Designing a nanobody against a Heimdallarchaeum MoaD/ThiS family protein

The site on this MoaD/ThiS family protein from Heimdallarchaeum posed a problem of mixed chemistry. Its strands and loops set leucines, isoleucines and prolines beside histidine, lysine and arginine, so a binder had to cover greasy surface without stranding polar groups away from water. The structures and binding effects described here, however plausible, were computed rather than measured.

Target sequence: MNIKEYAALQILFHPSIPISQKKMEKRVKKGLTIGQALIETLKENEEAFNYLVKNEKIRPGFLILNNKIELKTTGKLESKIEGDLTIRIIPISHGG

Starting nanobody, 112 residues: EVQLVESGGGLVQAGGSLRLSCVASGIGVEDLFIAWYRQPPGNERDWVATILGKYILYADSVKGRFTVSRDNAKNTLYLQMNSLEPEDTATYYCWDDFTDIWGQGTLVTVSS

Numbering runs sequentially along each chain, not by an antibody scheme. The starting model used all three binding loops, CDR1 to CDR3, along with the nanobody's framework Trp47, which lay against the target's His14, Pro15 and Ser16. Every change was made in the nanobody, and each mutant was compared with the parent, the best design up to that point.

Mutant 1. Summary for Leu52Tyr and Tyr55Phe in CDR2, with Phe98Leu in CDR3: a large predicted setback. Leu52 had grazed the target's Leu63, Leu65 and Ile90, Tyr55 had rested on target Leu63 and Ile92, and Phe98 on target Asn67 and Lys68. The mutant could not be placed reliably. Crowding by Tyr52 or lost coverage at 98 was plausible, but neither was tested alone.

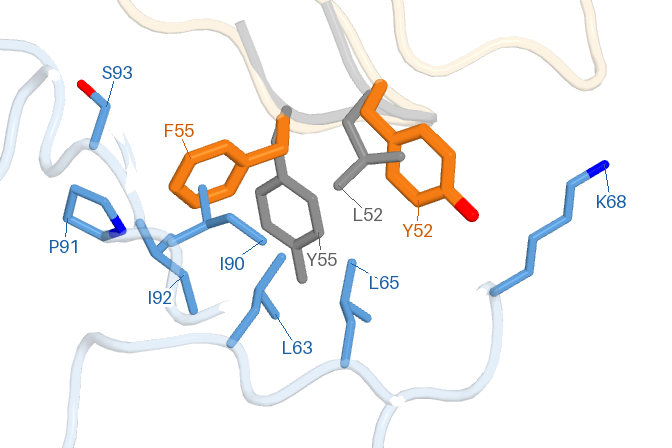
Leu52Tyr and Tyr55Phe overlaid on the parent's pose near target Leu63, Leu65, Ile90 and Ile92, with old side chains gray, new ones orange and target residues blue. These views use one predicted model apiece and draw its polar contacts as dashes; a bond that most other predictions lack is treated as absent in the text.

Mutant 2. Introduced into the parent, Phe33Asn, Tyr55Val and Asp97Gln produced a large loss in predicted binding. Phe33 in CDR1 had covered the target's His14, Arg88 and Ile90, while Asp97 in CDR3 had formed a salt bridge with that arginine. No credible pose remained. Removing two aromatic rings and a charge together probably cost too much.

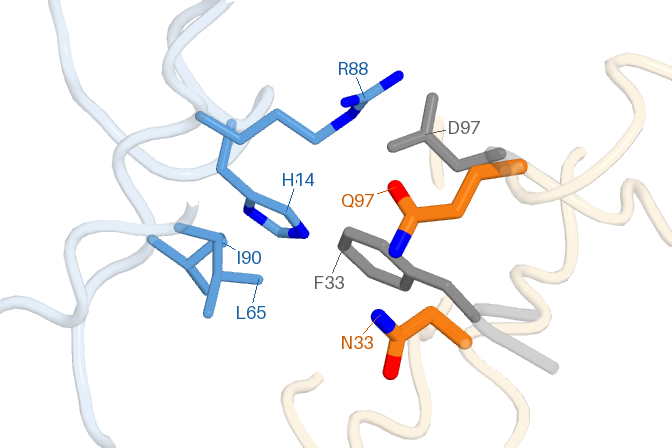
Asp97Gln and Phe33Asn overlaid on the parent's pose, with target His14, Leu65, Arg88 and Ile90.

Mutant 3. It was through Asp31Glu and Phe33Met that CDR1 was modified, and predicted affinity rose. Glu31 kept the hydrogen bond from its backbone to the target's Lys68. Met33 touched only target Ile90, giving up His14 and Arg88, while the binder's Phe98 traded target Asn67 for Leu65. Flexible methionine may have let that ring settle on greasier surface, though the credit belonged to the pair. Both changes were carried forward.

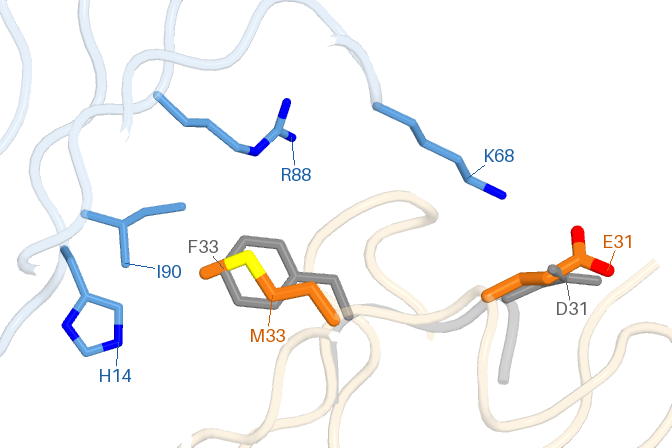
Phe33Met and Asp31Glu beside target His14, Lys68, Arg88 and Ile90.

Mutant 4. Under Tyr58Phe, predicted affinity barely moved. Neither ring at this CDR2 position made lasting contact with the target, so the hydroxyl apparently had little to contribute. The parent kept Tyr58.

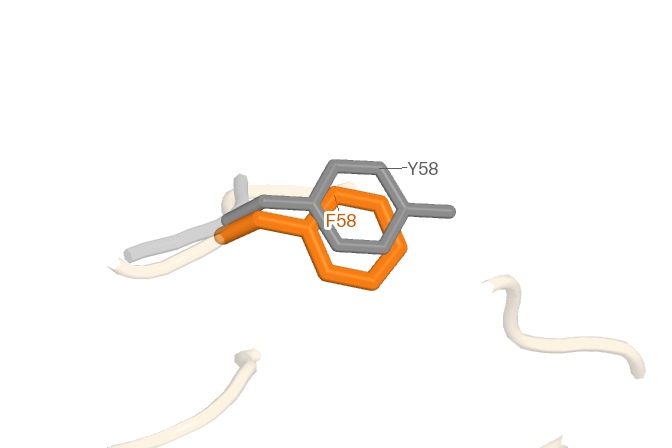
Tyr58Phe, with no target residue near enough to draw.

Mutant 5. Summary for Gly28Pro, Leu52Ile and Asp100Asn: a predicted improvement. Where Leu52 had only brushed the surface, Ile52 packed against the target's Leu65, suggesting that its branching suited this hydrophobic strand. Positions 28 in CDR1 and 100 in CDR3 had no steady contact before or after, although stiffening a loop or removing a charge could have helped indirectly. All three changes entered the parent.

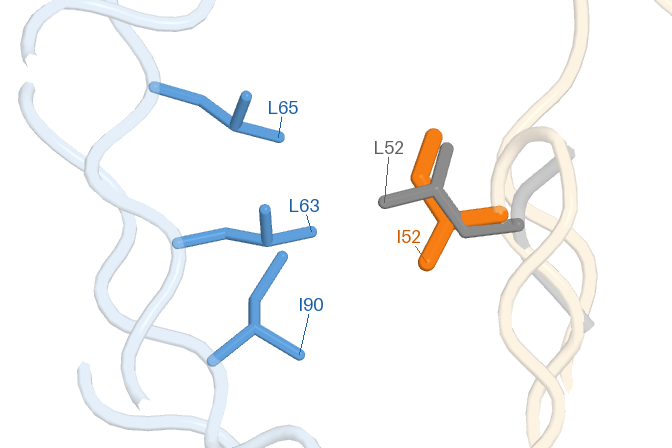
Leu52Ile with target Leu63, Leu65 and Ile90.

Mutant 6. Introduced into the parent, Gly53Arg produced a gain in predicted binding. Glycine had offered no steady contact from this part of CDR2, whereas arginine donated a hydrogen bond to the backbone of the target's Lys68. Because the change stood alone, the gain was its own, probably reflecting a side chain long enough to reach that loop. Arg53 was carried forward.

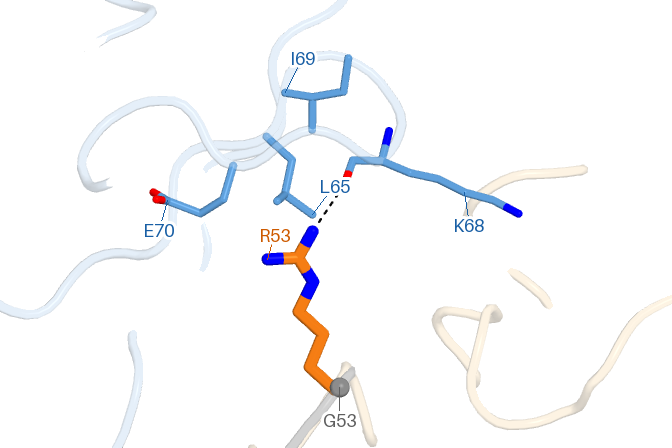
Gly53Arg with target Leu65, Lys68, Ile69 and Glu70.

Mutant 7. It was through Tyr55Ala, Ile56Asn and Asp97Ser that the binder was modified, and predicted affinity fell sharply. Ile56 had made no regular contact, but Tyr55 had covered the target's Leu63 and Ile92, and Asp97 had held target Arg88 by packing, a salt bridge and a backbone hydrogen bond. No dependable pose emerged. As in mutant 2, ring and charge vanished together, leaving their separate costs unknown.

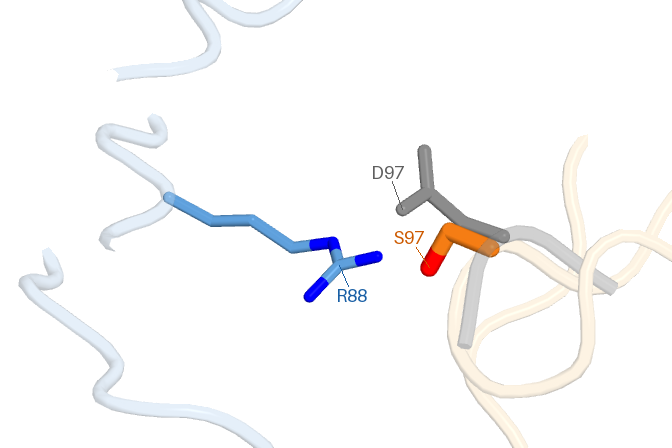
Asp97Ser overlaid on the parent's pose beside target Arg88.

Mutant 8. Under Glu31Phe and Asp97Glu, predicted affinity moved downward. Position 31 only skimmed the target's Lys68 with either side chain. Glu97 preserved the salt bridge to target Arg88 but lost the backbone hydrogen bond, and the binder's Phe98 slipped from that arginine toward target Asn67. The longer acid may have disturbed the spacing of CDR3, though Phe31 could also have contributed. The parent was retained.

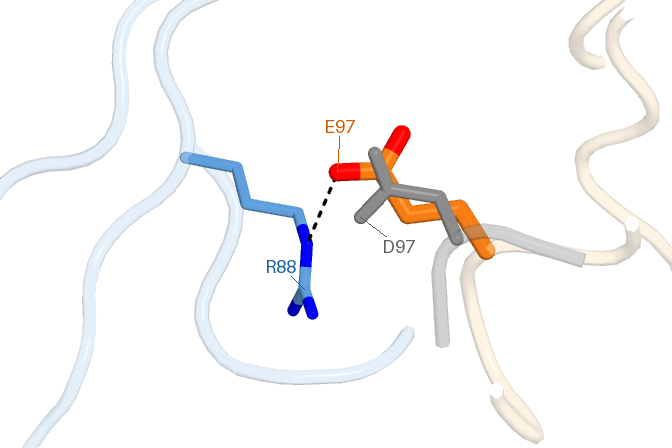
Asp97Glu beside target Arg88.

Mutant 9. Summary for Lys54Leu and Leu57Phe, both in CDR2: a large predicted setback. Lys54 had lacked a steady partner, while Leu57 had fitted against the target's His14 and Pro91. The mutant found no trustworthy placement. A rigid ring may have been too bulky there, but the lost positive charge was another candidate.

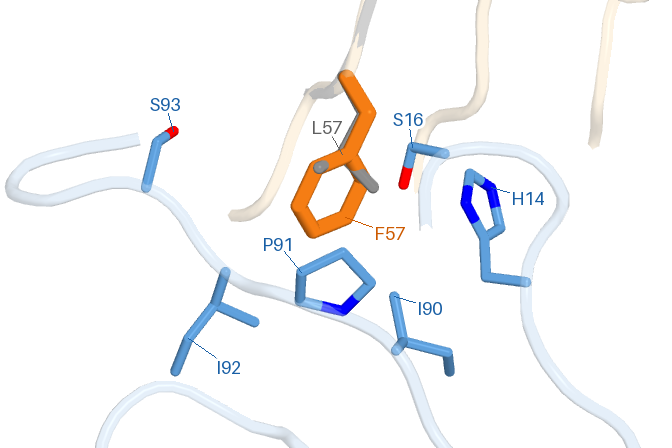
Leu57Phe overlaid on the parent's pose near target His14, Ser16, Ile90 and Pro91.

Mutant 10. Introduced into the parent, Phe98Pro produced a large loss in predicted binding. Phe98 had spanned the target's Leu65, Lys68 and Arg88, whose long basic side chains offered hydrocarbon surface of their own. With proline, the pose became uncertain. This single change removed the ring and constrained the CDR3 backbone, and either effect could have been responsible.

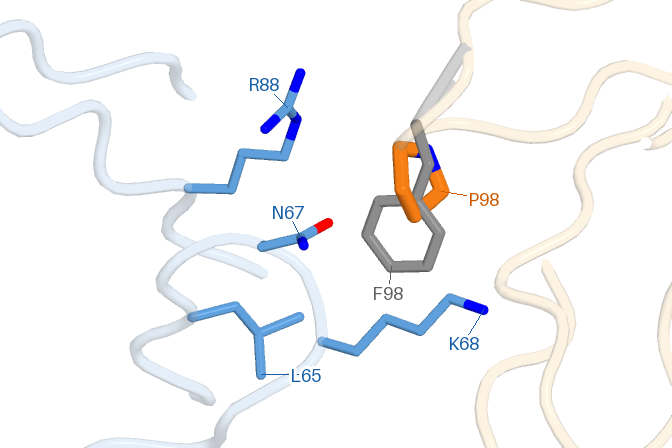
Phe98Pro with target Leu65, Asn67, Lys68 and Arg88.

Mutant 11. It was through Arg53Phe and Phe98Tyr that the binder was modified, and predicted affinity fell. Phe53 exchanged the hydrogen bond to the target's Lys68 backbone for packing on target Leu63 and Leu65. Tyr98 kept target Lys68 but lost Leu65 and Arg88, perhaps because its hydroxyl fitted poorly there. The new hydrophobic contacts apparently did not repay these losses, and neither change was kept.

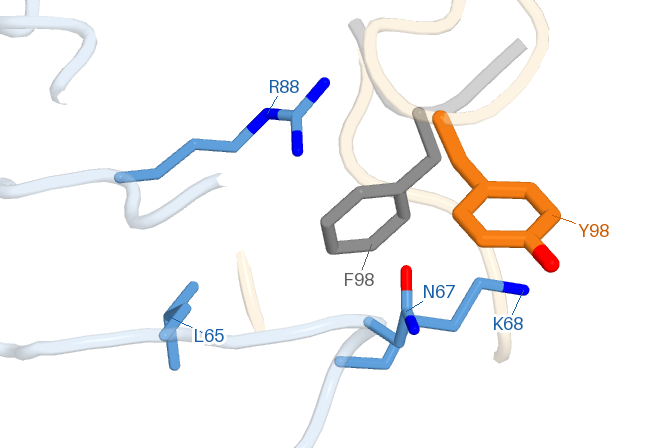
Phe98Tyr with target Leu65, Asn67, Lys68 and Arg88.

Mutant 12. Under Arg53Leu and Tyr55Phe, predicted affinity moved downward. Leu53 lost the bond to the target's Lys68 and found no replacement, while Phe55 covered target Leu63 and Ile92 as tyrosine had. Added contacts from the binder's Leu57 to target Ile90, and from its Phe98 to target Asn67, did not rescue the mutant. Losing arginine seemed the likelier cause, although the missing hydroxyl could not be excluded.

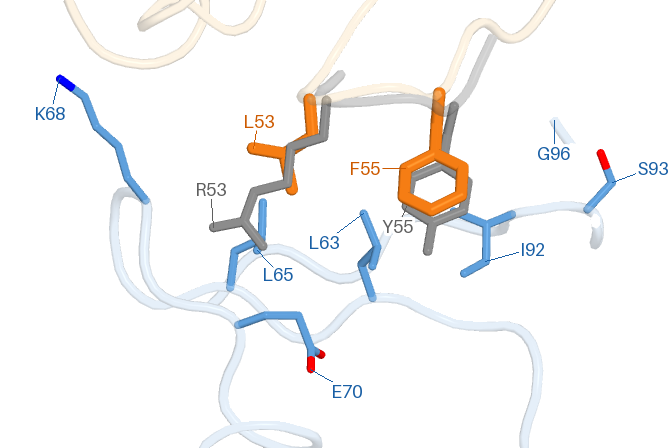
Tyr55Phe and Arg53Leu near target Leu63, Leu65, Lys68, Glu70 and Ile92.

Mutant 13. Summary for Thr50Tyr and Lys54His in CDR2: a large predicted setback. Thr50 had both packed against and hydrogen-bonded to the target's His14, whereas Lys54 had no persistent contact. The model could not settle on a binding pose. Tyrosine probably overfilled the space beside His14, though the change at 54 clouded that reading.

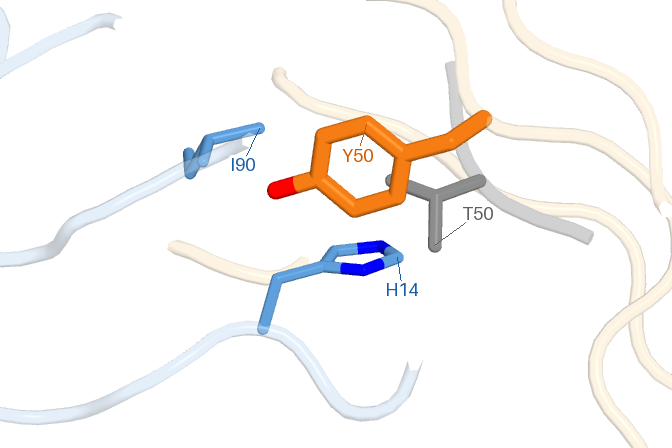
Thr50Tyr overlaid on the parent's pose with target His14 and Ile90.

Mutant 14. Introduced into the parent, Met33Phe and Lys54Glu produced a large loss in predicted binding. The restored ring left the target's Ile90 for Leu65 and Lys68, while the binder's Phe98 lost target Leu65 and Arg88 and picked up Asn67. The two rings may have competed for one patch. Position 54 still made no steady contact, so any cost of reversing its charge was not explained by the contacts.

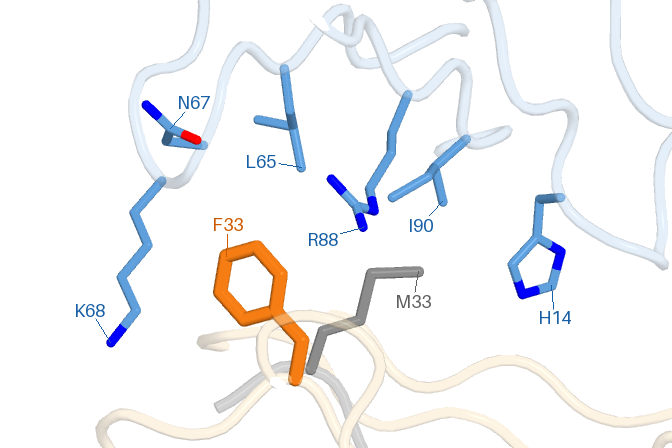
Met33Phe near target Leu65, Lys68, Arg88 and Ile90.

Mutant 15. It was through Thr50Ser and Asp97Ile that the binder was modified, and predicted affinity fell steeply. Ser50 kept the hydrogen bond to the target's His14 but lost the packing. Ile97 still touched target Arg88, without the salt bridge or backbone bond. Meanwhile the binder's Met33 moved from target Ile90 to Leu65, and its Ile52 reached Ile90. Leaving the arginine without its counter-charge was a likely cost, possibly compounded by threonine's missing methyl group.

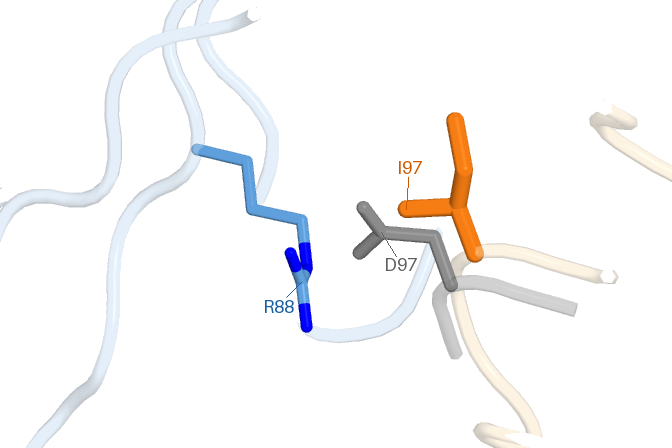
Asp97Ile beside target Arg88.

Mutant 16. Under Arg53Ala and Tyr55Gln, predicted affinity moved downward. Ala53 no longer reached the target's Lys68. Gln55 left target Leu63, packed on Ile92 and Ser93, and hydrogen-bonded to the backbone of Pro91 and Ser93. The binder's Glu31 gained a salt bridge to target Lys68, but its Leu57 shifted from target Pro91 to Ser93 and its Phe98 lost target Leu65. The polar gains seemed insufficient to replace arginine's bond and the hydrophobic packing.

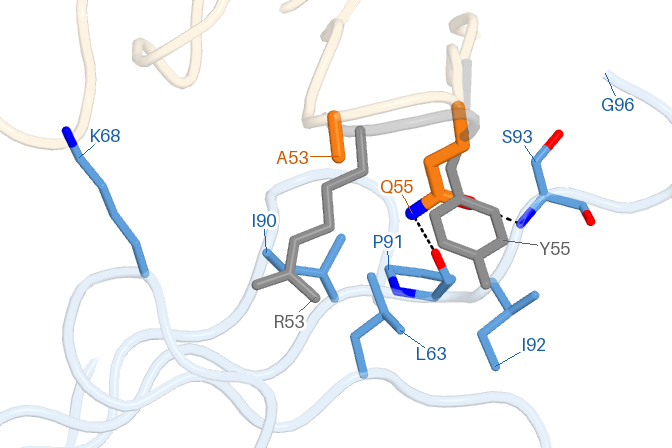
Tyr55Gln and Arg53Ala near target Leu63, Lys68, Pro91, Ile92 and Ser93.

Mutant 17. Summary for Tyr55Ser: a predicted setback. Serine retained the target's Ile92 and hydrogen-bonded to the backbone of target Pro91 and Ser93, and the binder's Ile56 added a backbone bond to Ser93. Contact with target Leu63, however, disappeared. This lone change suggested that the ring's coverage was worth more than new hydrogen bonds, which had to compete with water.

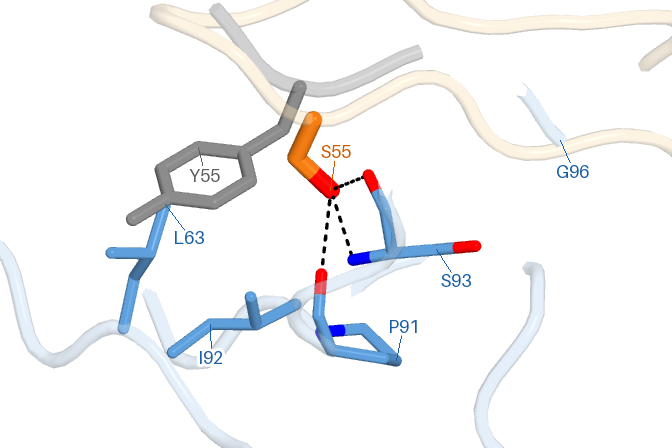
Tyr55Ser with target Leu63, Pro91, Ile92 and Ser93.

The best design overall was mutant 6, which carried Gly28Pro, Asp31Glu, Phe33Met, Leu52Ile, Gly53Arg and Asp100Asn. It was predicted to bind far better than the starting nanobody, and its interface was modelled with confidence.

Final sequence: EVQLVESGGGLVQAGGSLRLSCVASGIPVEELMIAWYRQPPGNERDWVATIIRKYILYADSVKGRFTVSRDNAKNTLYLQMNSLEPEDTATYYCWDDFTNIWGQGTLVTVSS

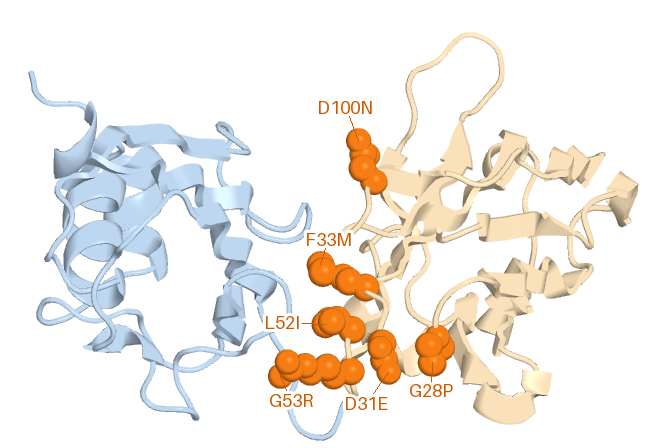
The final complex, with the target pale blue, the binder pale orange and side chains differing from the start as orange spheres.

The predictions favored closely fitted hydrophobic side chains over this target's strands: flexible Met33 on target Ile90, branched Ile52 on target Leu63 and Leu65, aromatic Tyr55 across target Leu63 and Ile92, and Phe98 across target Leu65, Lys68 and Arg88. Around the target's His14, the preferred binder kept Trp47, a modestly sized Leu57 and a small, hydrogen-bonding Thr50. It also supplied polar partners of suitable length, with short, acidic Asp97 for target Arg88 and long Arg53 for the backbone of target Lys68.

The predictions argued most directly against proline at binder position 98 and serine at 55. Evidence from combined changes also discouraged bulky rings at 33, 50, 52 and 57, and replacing Arg53 or Asp97. Lys54 was safer left alone, since every mutant altering it fared much worse in the models, though always alongside another change.